The site on this universal stress protein from Aneurinibacillus posed a problem of mixed chemistry. A helix offered acidic, polar and hydrophobic side chains close together, then turned through a short loop into a strand with backbone groups available for hydrogen bonding. A nanobody had to complement both surfaces. All structures and outcomes here were computed, and none was confirmed by experiment.

Target sequence: MYHHILLAYDGSEHAKRAAEKAAEIADQFKTAVTVVTAYPKSPSHILGAKPITEEEMEAYWEEKATEIADLFLNHGVSFSKVVRAEDPKSLILDTAEELDVDLIILGSRGLSNYARLMLGGVSQAITQHAECDVLVVK

Starting nanobody: QVQLQESGGGLVEAGGSLRLSCLGSGLTFNKNSAGWFRQAPGKEREFVASISAGGDTTNYADSVKGRFTISRDNAKNTVYLQMSSLKPEDTAVYYCAGLGSSYGIVWGQGTQVTVSS

Modelled complex:
Amino acid sequence: MYHHILLAYDGSEHAKRAAEKAAEIADQFKTAVTVVTAYPKSPSHILGAKPITEEEMEAYWEEKATEIADLFLNHGVSFSKVVRAEDPKSLILDTAEELDVDLIILGSRGLSNYARLMLGGVSQAITQHAECDVLVVK
Amino acid sequence: QVQLQESGGGLVEAGGSLRLSCLGSGLTFNKNSAGWFRQAPGKEREFVASISAGGDTTNYADSVKGRFTISRDNAKNTVYLQMSSLKPEDTAVYYCAGLGSSYGIVWGQGTQVTVSS
């Protein structure tokens, strides 16, 4: 059925449930998964003696993108990841096109800072603009 | 880049024991979970066991619970599978699994385990 799944992952609870669904589907159909994590270019609020560097920001989001690795490993599902400082809508759509993805899986909402109080703008845009199947996990 | 090399396979009589080793190279091997899978002739690859990076969480397929023990020694970059009470249906190629430099799953070449009756 599917040959390549893209999972959009930002570490939110909705994204974690989306990851569980992606692992189950990929295990059942023996499909590859690409995990896409976009993060902001602006550093987080500076609370200490120095600002967070670009390298520290990248390392944080690299670790965030791999926190679900046990889930995929336990299902025997190969995955790769794309972790970049980029707009999430663009990164998801561009990666899906480049890799010929046939299913995009994402949570209905993202991290609690904003998404809990507003519509999931990323999920809404992906369902409207993707050229492949989209599964939004609540 | 993570590279994996299994060893310790071989021929053993039913009821016997073997210890498989998976030597991982690469800076991230010890920071990530690792696991064992197996594939018998004509069957799909199946999960056997996994272990967390710190070694404090393990998971087992129902078919091996109580007989197999996964462990790791991060100082040696090695993950082990202690197999006991082996049965002919345990005959398979055993593969180590870990995470690569892009954090995808990397497989070893496999080591044959054959259990004679």
């Amino acid at each position: 059925m599917y040959h390549h799944i893209l999972l959009a992952y930002d570490g939110s609870e909705h994204a974690k449930r989306a990851a569980e669904k992606a692992a189950e589907i990929a295990d059942q159909f023996k499909t590859a998964v690409t995990v896409v994590t976009a993060y902001p270019k602006s550093p987080s609020h500076i609370l200490g003696a120095k600002p967070i560097t670009e390298e520290e920001m990248e390392a944080y989001w690299e670790e965030k993108a791999t926190e679900i690795a046990d889930l995929f490993l336990n299902h025997g599902v190969s995955f790769s990841k794309v972790v970049r400082a980029e707009d999430p809508k663009s990164l998801i759509l561009d990666t899906a096109e480049e890799l010929d993805v046939d299913l995009i899986i994402l949570g209905s909402r993202g991290l609690s800072n904003y998404a809990r109080l507003m519509l999931g703008g990323v999920s809404q845009a992906i369902t409207q603009h993707a050229e492949c199947d989209v599964l939004v996990v609540k | 880049q993570v590279q994996l090399q299994e060893s310790g396979g071989g021929l053993v009589e039913a009821g016997g024991s073997l210890r498989l080793s998976c030597l991982g190279s690469g800076l991230t091997f010890n920071k990530n979970s690792a696991g064992w899978f197996r594939q018998a002739p004509g069957k799909e690859r199946e999960f056997v066991a996994s272990i967390s990076a710190g070694g404090d969480t393990t998971n087992y397929a129902d078919s091996v619970k109580g007989r197999f023990t996964i462990s790791r020694d991060n100082a040696k970059n090695t993950v082990y599978l202690q197999m006991s009470s082996l049965k002919p249906e345990d005959t398979a190629v055993y593969y180590c699994a870990g995470l690569g430099s892009s954090y995808g799953i990397v497989w070893g070449q496999g080591t044959q385990v054959t259990v004679s009756s």

Numbering is sequential along each chain and follows no antibody scheme. Initially, the binder's Ser33 and Ser50 hydrogen-bonded to the target's Asp70 and Asn74. Framework residues Phe37, Phe47 and Trp107 covered the end of the helix and the loop, while CDR3 lay along the strand.

## Variant 1: L99I, G104R

The variant carrying L99I and G104R was predicted to bind far better. In CDR3, Leu99 had only grazed the target's Ala69, whereas Ile99 packed against Ala69 and Leu73, suggesting that its branched shape suited this hydrophobic patch. Arg104 lay against the target's Ser78, though without glycine's backbone bond to Phe79. The binder's Tyr103 also gained a hydrogen bond to the target's Glu62. Neither change was tested alone, and both entered the parent sequence.

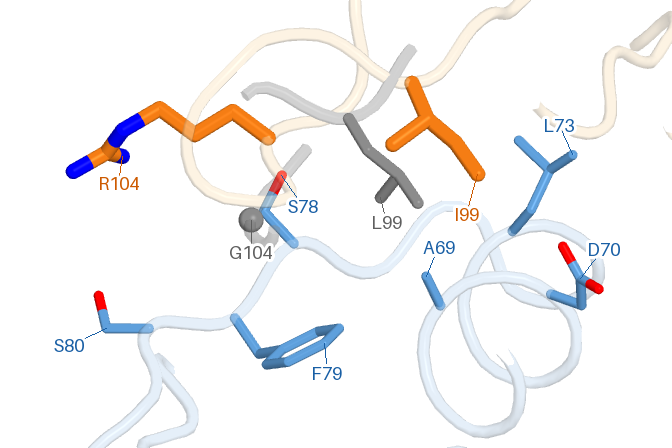
L99I and G104R near target Ala69, Leu73 and Ser78, with old side chains gray, new ones orange and target residues blue. Here and below, any dashes link polar atoms that lie close in one sampled model; the text goes by what most predictions agree on, which may be fewer bonds.

## Variant 2: G35F, Y103H

For G35F and Y103H, predicted binding was far lower, and no reliable complex emerged. Gly35 in CDR1 had sat just beside the target's Leu73, perhaps leaving no room for a phenyl ring. Tyr103 had bridged the target's helix and strand, from Glu62 to Lys81, a span that the smaller histidine might not cover.

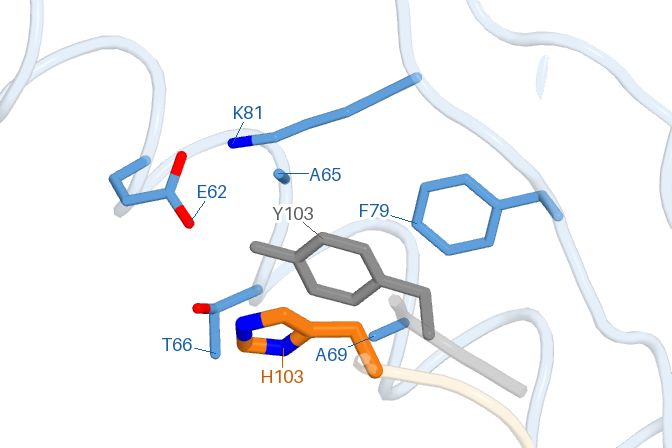
Y103H laid onto the parent pose, near target Glu62, Phe79 and Lys81.

## Variant 3: S50A, I99L, R104S

The binder was altered by S50A, I99L and R104S, and its modelled grip loosened greatly. Ala50 in CDR2 lacked the hydroxyl that had bonded to the target's Asn74. Leu99 kept the target's Ala69 but lost Leu73, and Ser104 only brushed the strand. Any of these losses could have mattered.

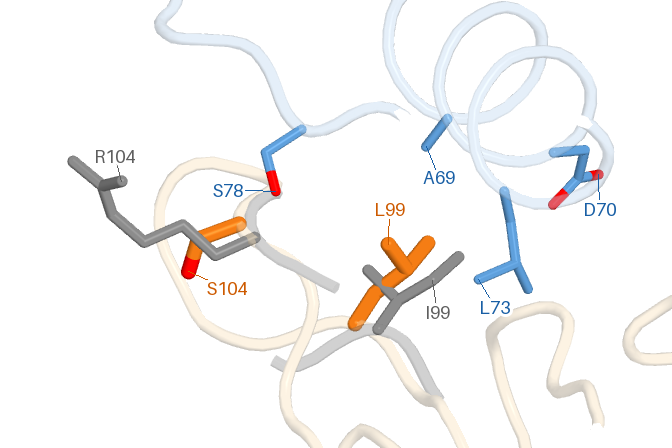
I99L and R104S near target Ala69, Leu73 and Ser78.

## Variant 4: S33N, A97I, S102I

When S33N, A97I and S102I were made, predicted recognition deteriorated sharply, leaving the binder's placement uncertain. Ser33 had bonded to the target's Asp70, while Ala97 and Ser102 in CDR3 had bordered Leu73 and Phe79. All three replacements were larger, so crowding was a possible cause.

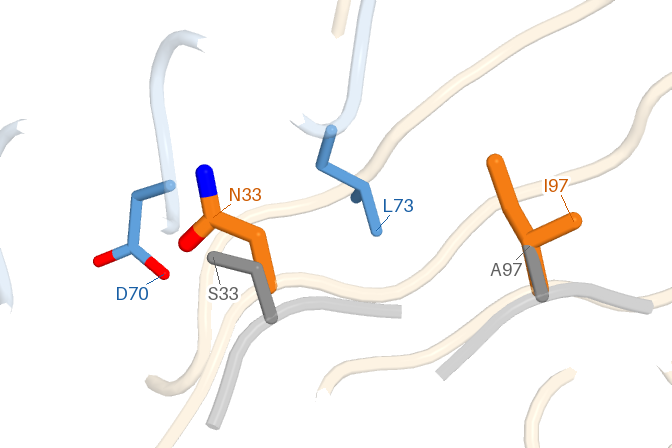
S33N and A97I near target Asp70 and Leu73.

## Variant 5: S33A, S102N

With S33A and S102N, the binder was expected to rank alongside the parent sequence. Ala33 still packed against the target's Asp70 and bonded to it through its backbone, suggesting that the serine hydroxyl was dispensable. Asn102, like serine, scarcely met the target's Phe79. The parent sequence was retained.

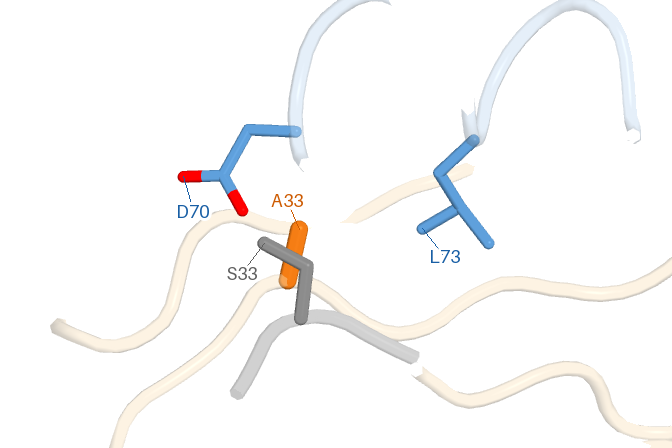
S33A near target Asp70 and Leu73.

## Variant 6: A34W, S50Y, S102R

The A34W, S50Y and S102R variant was predicted to bind far worse and had no dependable pose. Small residues beside the target's Leu73, Asn74 and Phe79 had all become bulky. Tyrosine kept a hydroxyl at position 50, but probably held it too far out to reproduce serine's bond to Asn74.

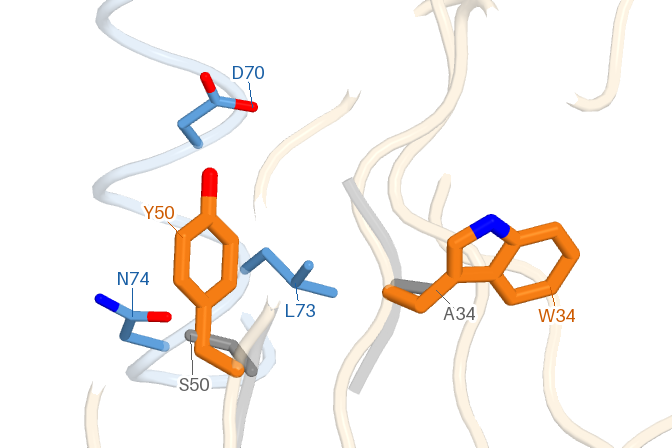
S50Y and A34W laid onto the parent pose, near target Leu73 and Asn74.

## Variant 7: S33Y, N59W, Y103W

For S33Y, N59W and Y103W, computed binding was much lower, with no trustworthy arrangement of the chains. Large rings replaced Ser33, against the target's Asp70, and CDR2's Asn59, near Asn74. Trp103 remained aromatic but lacked the hydroxyl available to the target's Glu62. Their separate effects were unresolved.

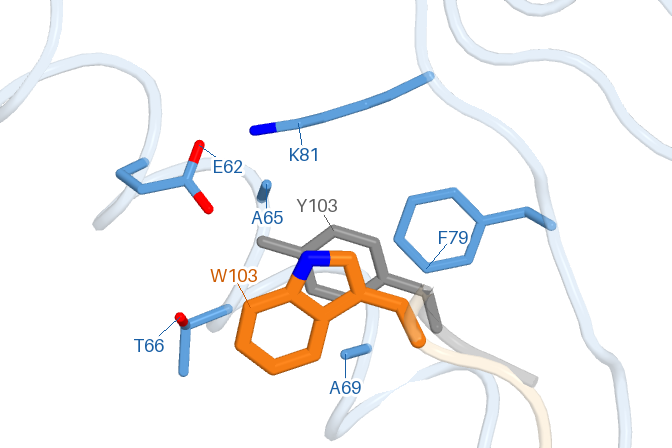
Y103W laid onto the parent pose, near target Glu62, Ala65 and Phe79.

## Variant 8: N32Y, A34T, D56G

The changes N32Y, A34T and D56G tightened the predicted grip. Position 32 in CDR1 and position 56 in CDR2 made no consistent target contact before or after, and Thr34, like alanine, only skimmed the target's Leu73. Elsewhere, the binder's Arg104 gained a hydrogen bond to Ser80 and its Phe37 reached Asn74, although its Arg45 approached the target's like-charged Lys30. Contacts at the changed positions did not explain the gain. This became the parent sequence.

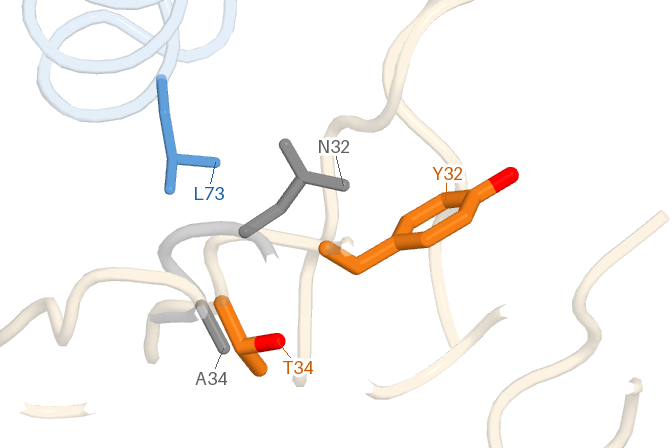
A34T and N32Y, shown with target Leu73.

## Variant 9: S50T, I99F

Once S50T and I99F were made, predicted recognition deteriorated. Thr50 kept the bond to the target's Asn74 and added packing on Leu73, while Phe99 extended its reach to Phe72 and Phe79. However, the binder's Arg104 lost its bond to Ser80, and its Phe37 and Trp107 lost His75 and Gly76, respectively. The added bulk may have shifted the binder at the expense of these outer contacts.

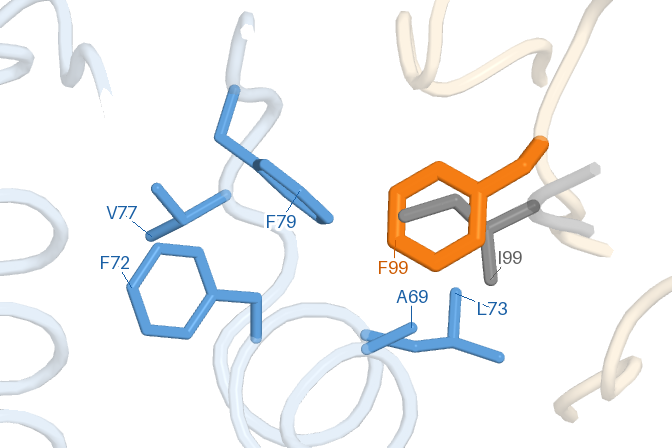
I99F near target Ala69, Phe72, Leu73 and Phe79.

## Variant 10: I99P, Y103F

With I99P and Y103F, the binder ranked far below the parent sequence in predicted binding, and its pose was unresolved. Proline replaced the side chain covering the target's Ala69 and Leu73 and may have distorted CDR3. Phenylalanine removed only Tyr103's hydroxyl, which had no target partner in this parent, so proline was the likelier, though unproven, cause.

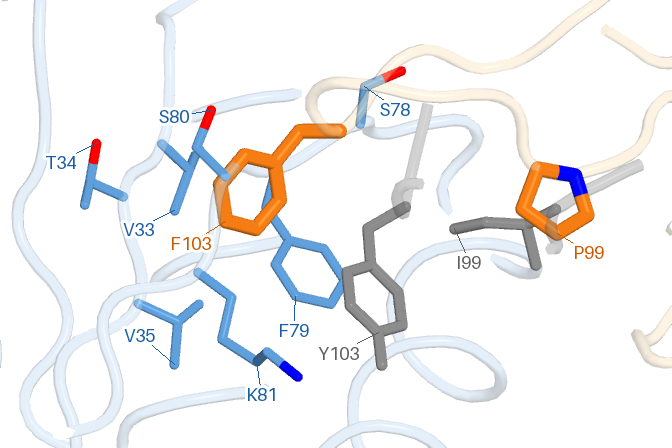
Y103F and I99P laid onto the parent pose, with target Ser78, Phe79, Ser80 and Lys81.

## Variant 11: G100D, S102N

The variant with G100D and S102N was predicted to bind better. Position 100 made no persistent target contact either way, and Asn102 stayed marginal to the target's Phe79. In CDR1, however, Lys31 formed a salt bridge with the target's Glu62, and Tyr32 packed on Thr66 and Ala69, while the binder's Tyr103 left Ala69. Since S102N had appeared in a neutral variant, Asp100 may have reorganized the loops, but it was never tested alone. Both changes joined the parent sequence.

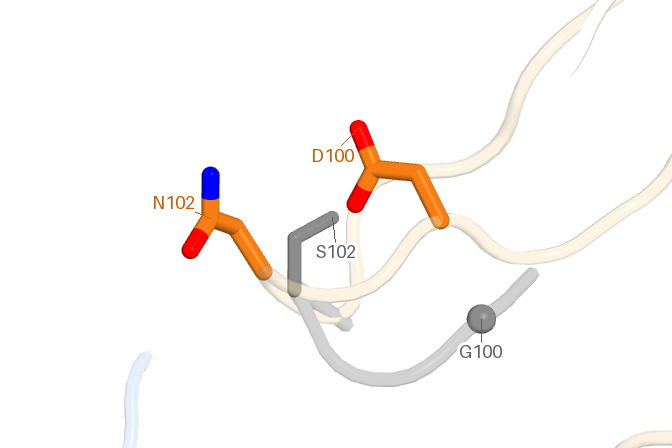
S102N and G100D, with no target residue close enough to be drawn.

## Variant 12: A97D, N102F

For A97D and N102F, predicted binding fell steeply, and no convincing complex formed. Asp97 put a charge where alanine had bordered the target's hydrophobic Leu73, potentially incurring a desolvation cost. Phe102 added a ring at a position that had barely reached the target's Phe79.

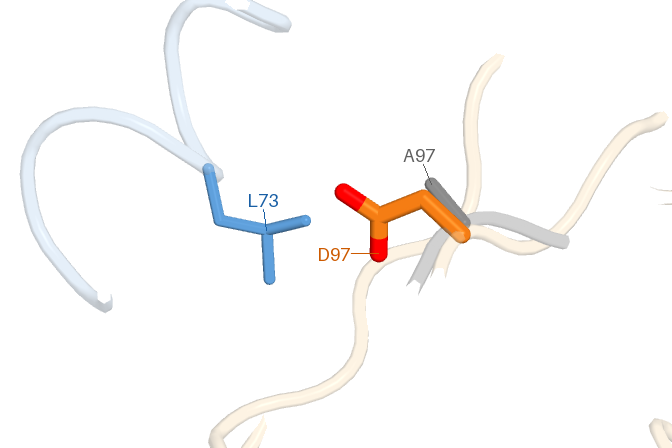
A97D laid onto the parent pose, near target Leu73.

## Variant 13: I99L, R104N

The binder received I99L and R104N, and its computed grip weakened greatly. Leu99 preserved packing on the target's Ala69 and Leu73, but Asn104 lost arginine's hydrogen bonds to Ser80 and the Phe79 backbone, perhaps because it was too short. The binder's Lys31 salt bridge and its Tyr103 bond to the target's Trp61 also disappeared.

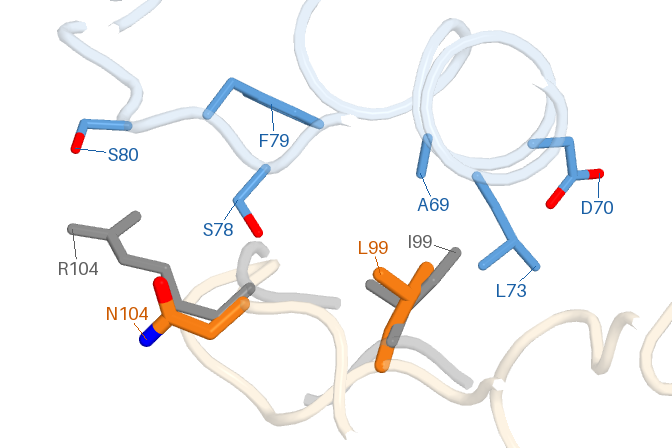
I99L and R104N near target Leu73, Ser78, Phe79 and Ser80.

## Variant 14: I99Y, R104Q

After I99Y and R104Q, predicted recognition continued about unaltered. Tyr99 added packing on the target's Phe72 and Phe79 and hydrogen-bonded to the backbone of Ala69, Leu73 and Val77. Gln104 kept the Phe79 backbone bond but lost Ser78 and Ser80, and the binder's Lys31 salt bridge broke. Gains and losses may have cancelled, and the parent sequence stayed.

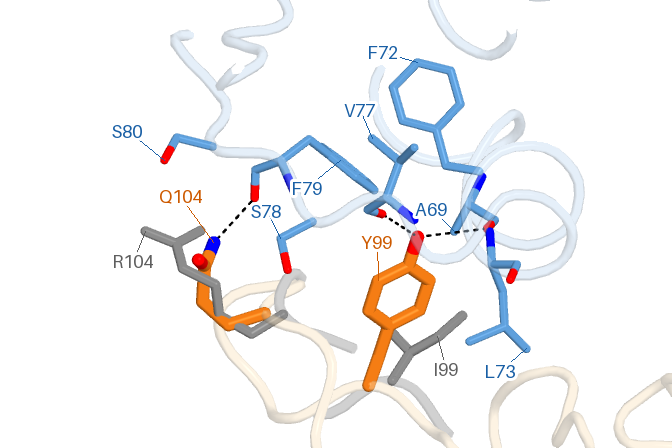
I99Y and R104Q near target Ala69, Phe72, Leu73, Val77 and Phe79.

## Variant 15: S33A, Y103K, I105V

With S33A, Y103K and I105V, the binder was expected to rank far below the parent sequence, and it could not be placed reliably. Ala33 had been tolerated earlier, pointing toward the CDR3 changes. Lysine removed the ring packed against the target's Trp61, Ala65, Phe79 and Lys81 and risked repelling that last residue. Valine shortened the side chain covering the target's Leu73, Gly76 and Val77.

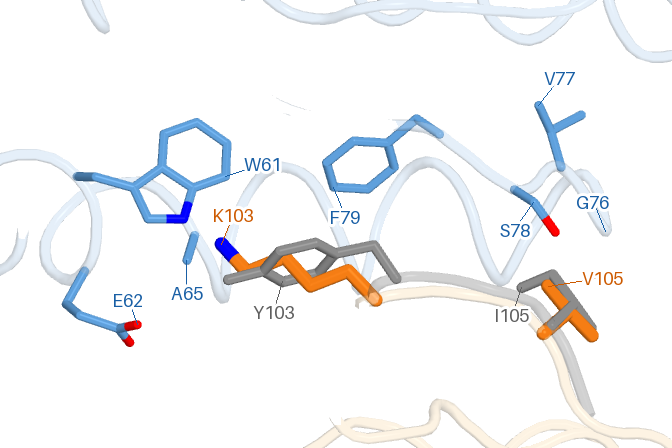
Y103K and I105V laid onto the parent pose, near target Trp61, Ala65, Val77 and Phe79.

## What the target wanted

Variant 11 was the best overall, with a confidently modelled interface and far better predicted binding than the start. It carried N32Y, A34T, D56G, L99I, G100D, S102N and G104R.

Final nanobody: QVQLQESGGGLVEAGGSLRLSCLGSGLTFNKYSTGWFRQAPGKEREFVASISAGGGTTNYADSVKGRFTISRDNAKNTVYLQMSSLKPEDTAVYYCAGIDSNYRIVWGQGTQVTVSS

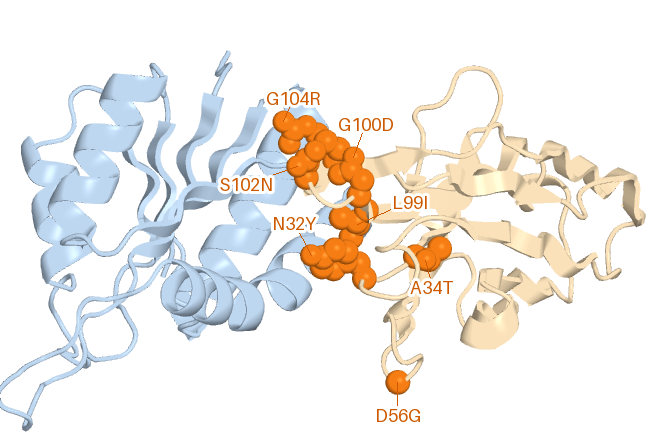
The final complex, with the target pale blue, the binder pale orange and side chains differing from the start as orange spheres.

The predictions favored a CDR3 that joined the target's helix to its strand. Ile99 and Ile105 supplied hydrophobic packing around Leu73, Tyr103 spanned Trp61 to Lys81, and the long, polar Arg104 bonded to Phe79 and Ser80. Tyr99 with Gln104 was a comparable pairing.

Along the helix, they favored the binder's Lys31 opposite Glu62, Tyr32 over Thr66 and Ala69, a small residue at 33 against Asp70, and Ser50 bonding to Asn74. Framework aromatics Phe37, Phe47 and Trp107 covered the target's Asn74 to Gly76.

They disfavored variants that replaced Tyr103, put proline at 99, shortened 104 to serine or asparagine, placed large rings at 33 to 35 or 50, or added bulk or charge at 97. Because changes always came in groups, these cautions applied most firmly to the combinations tried.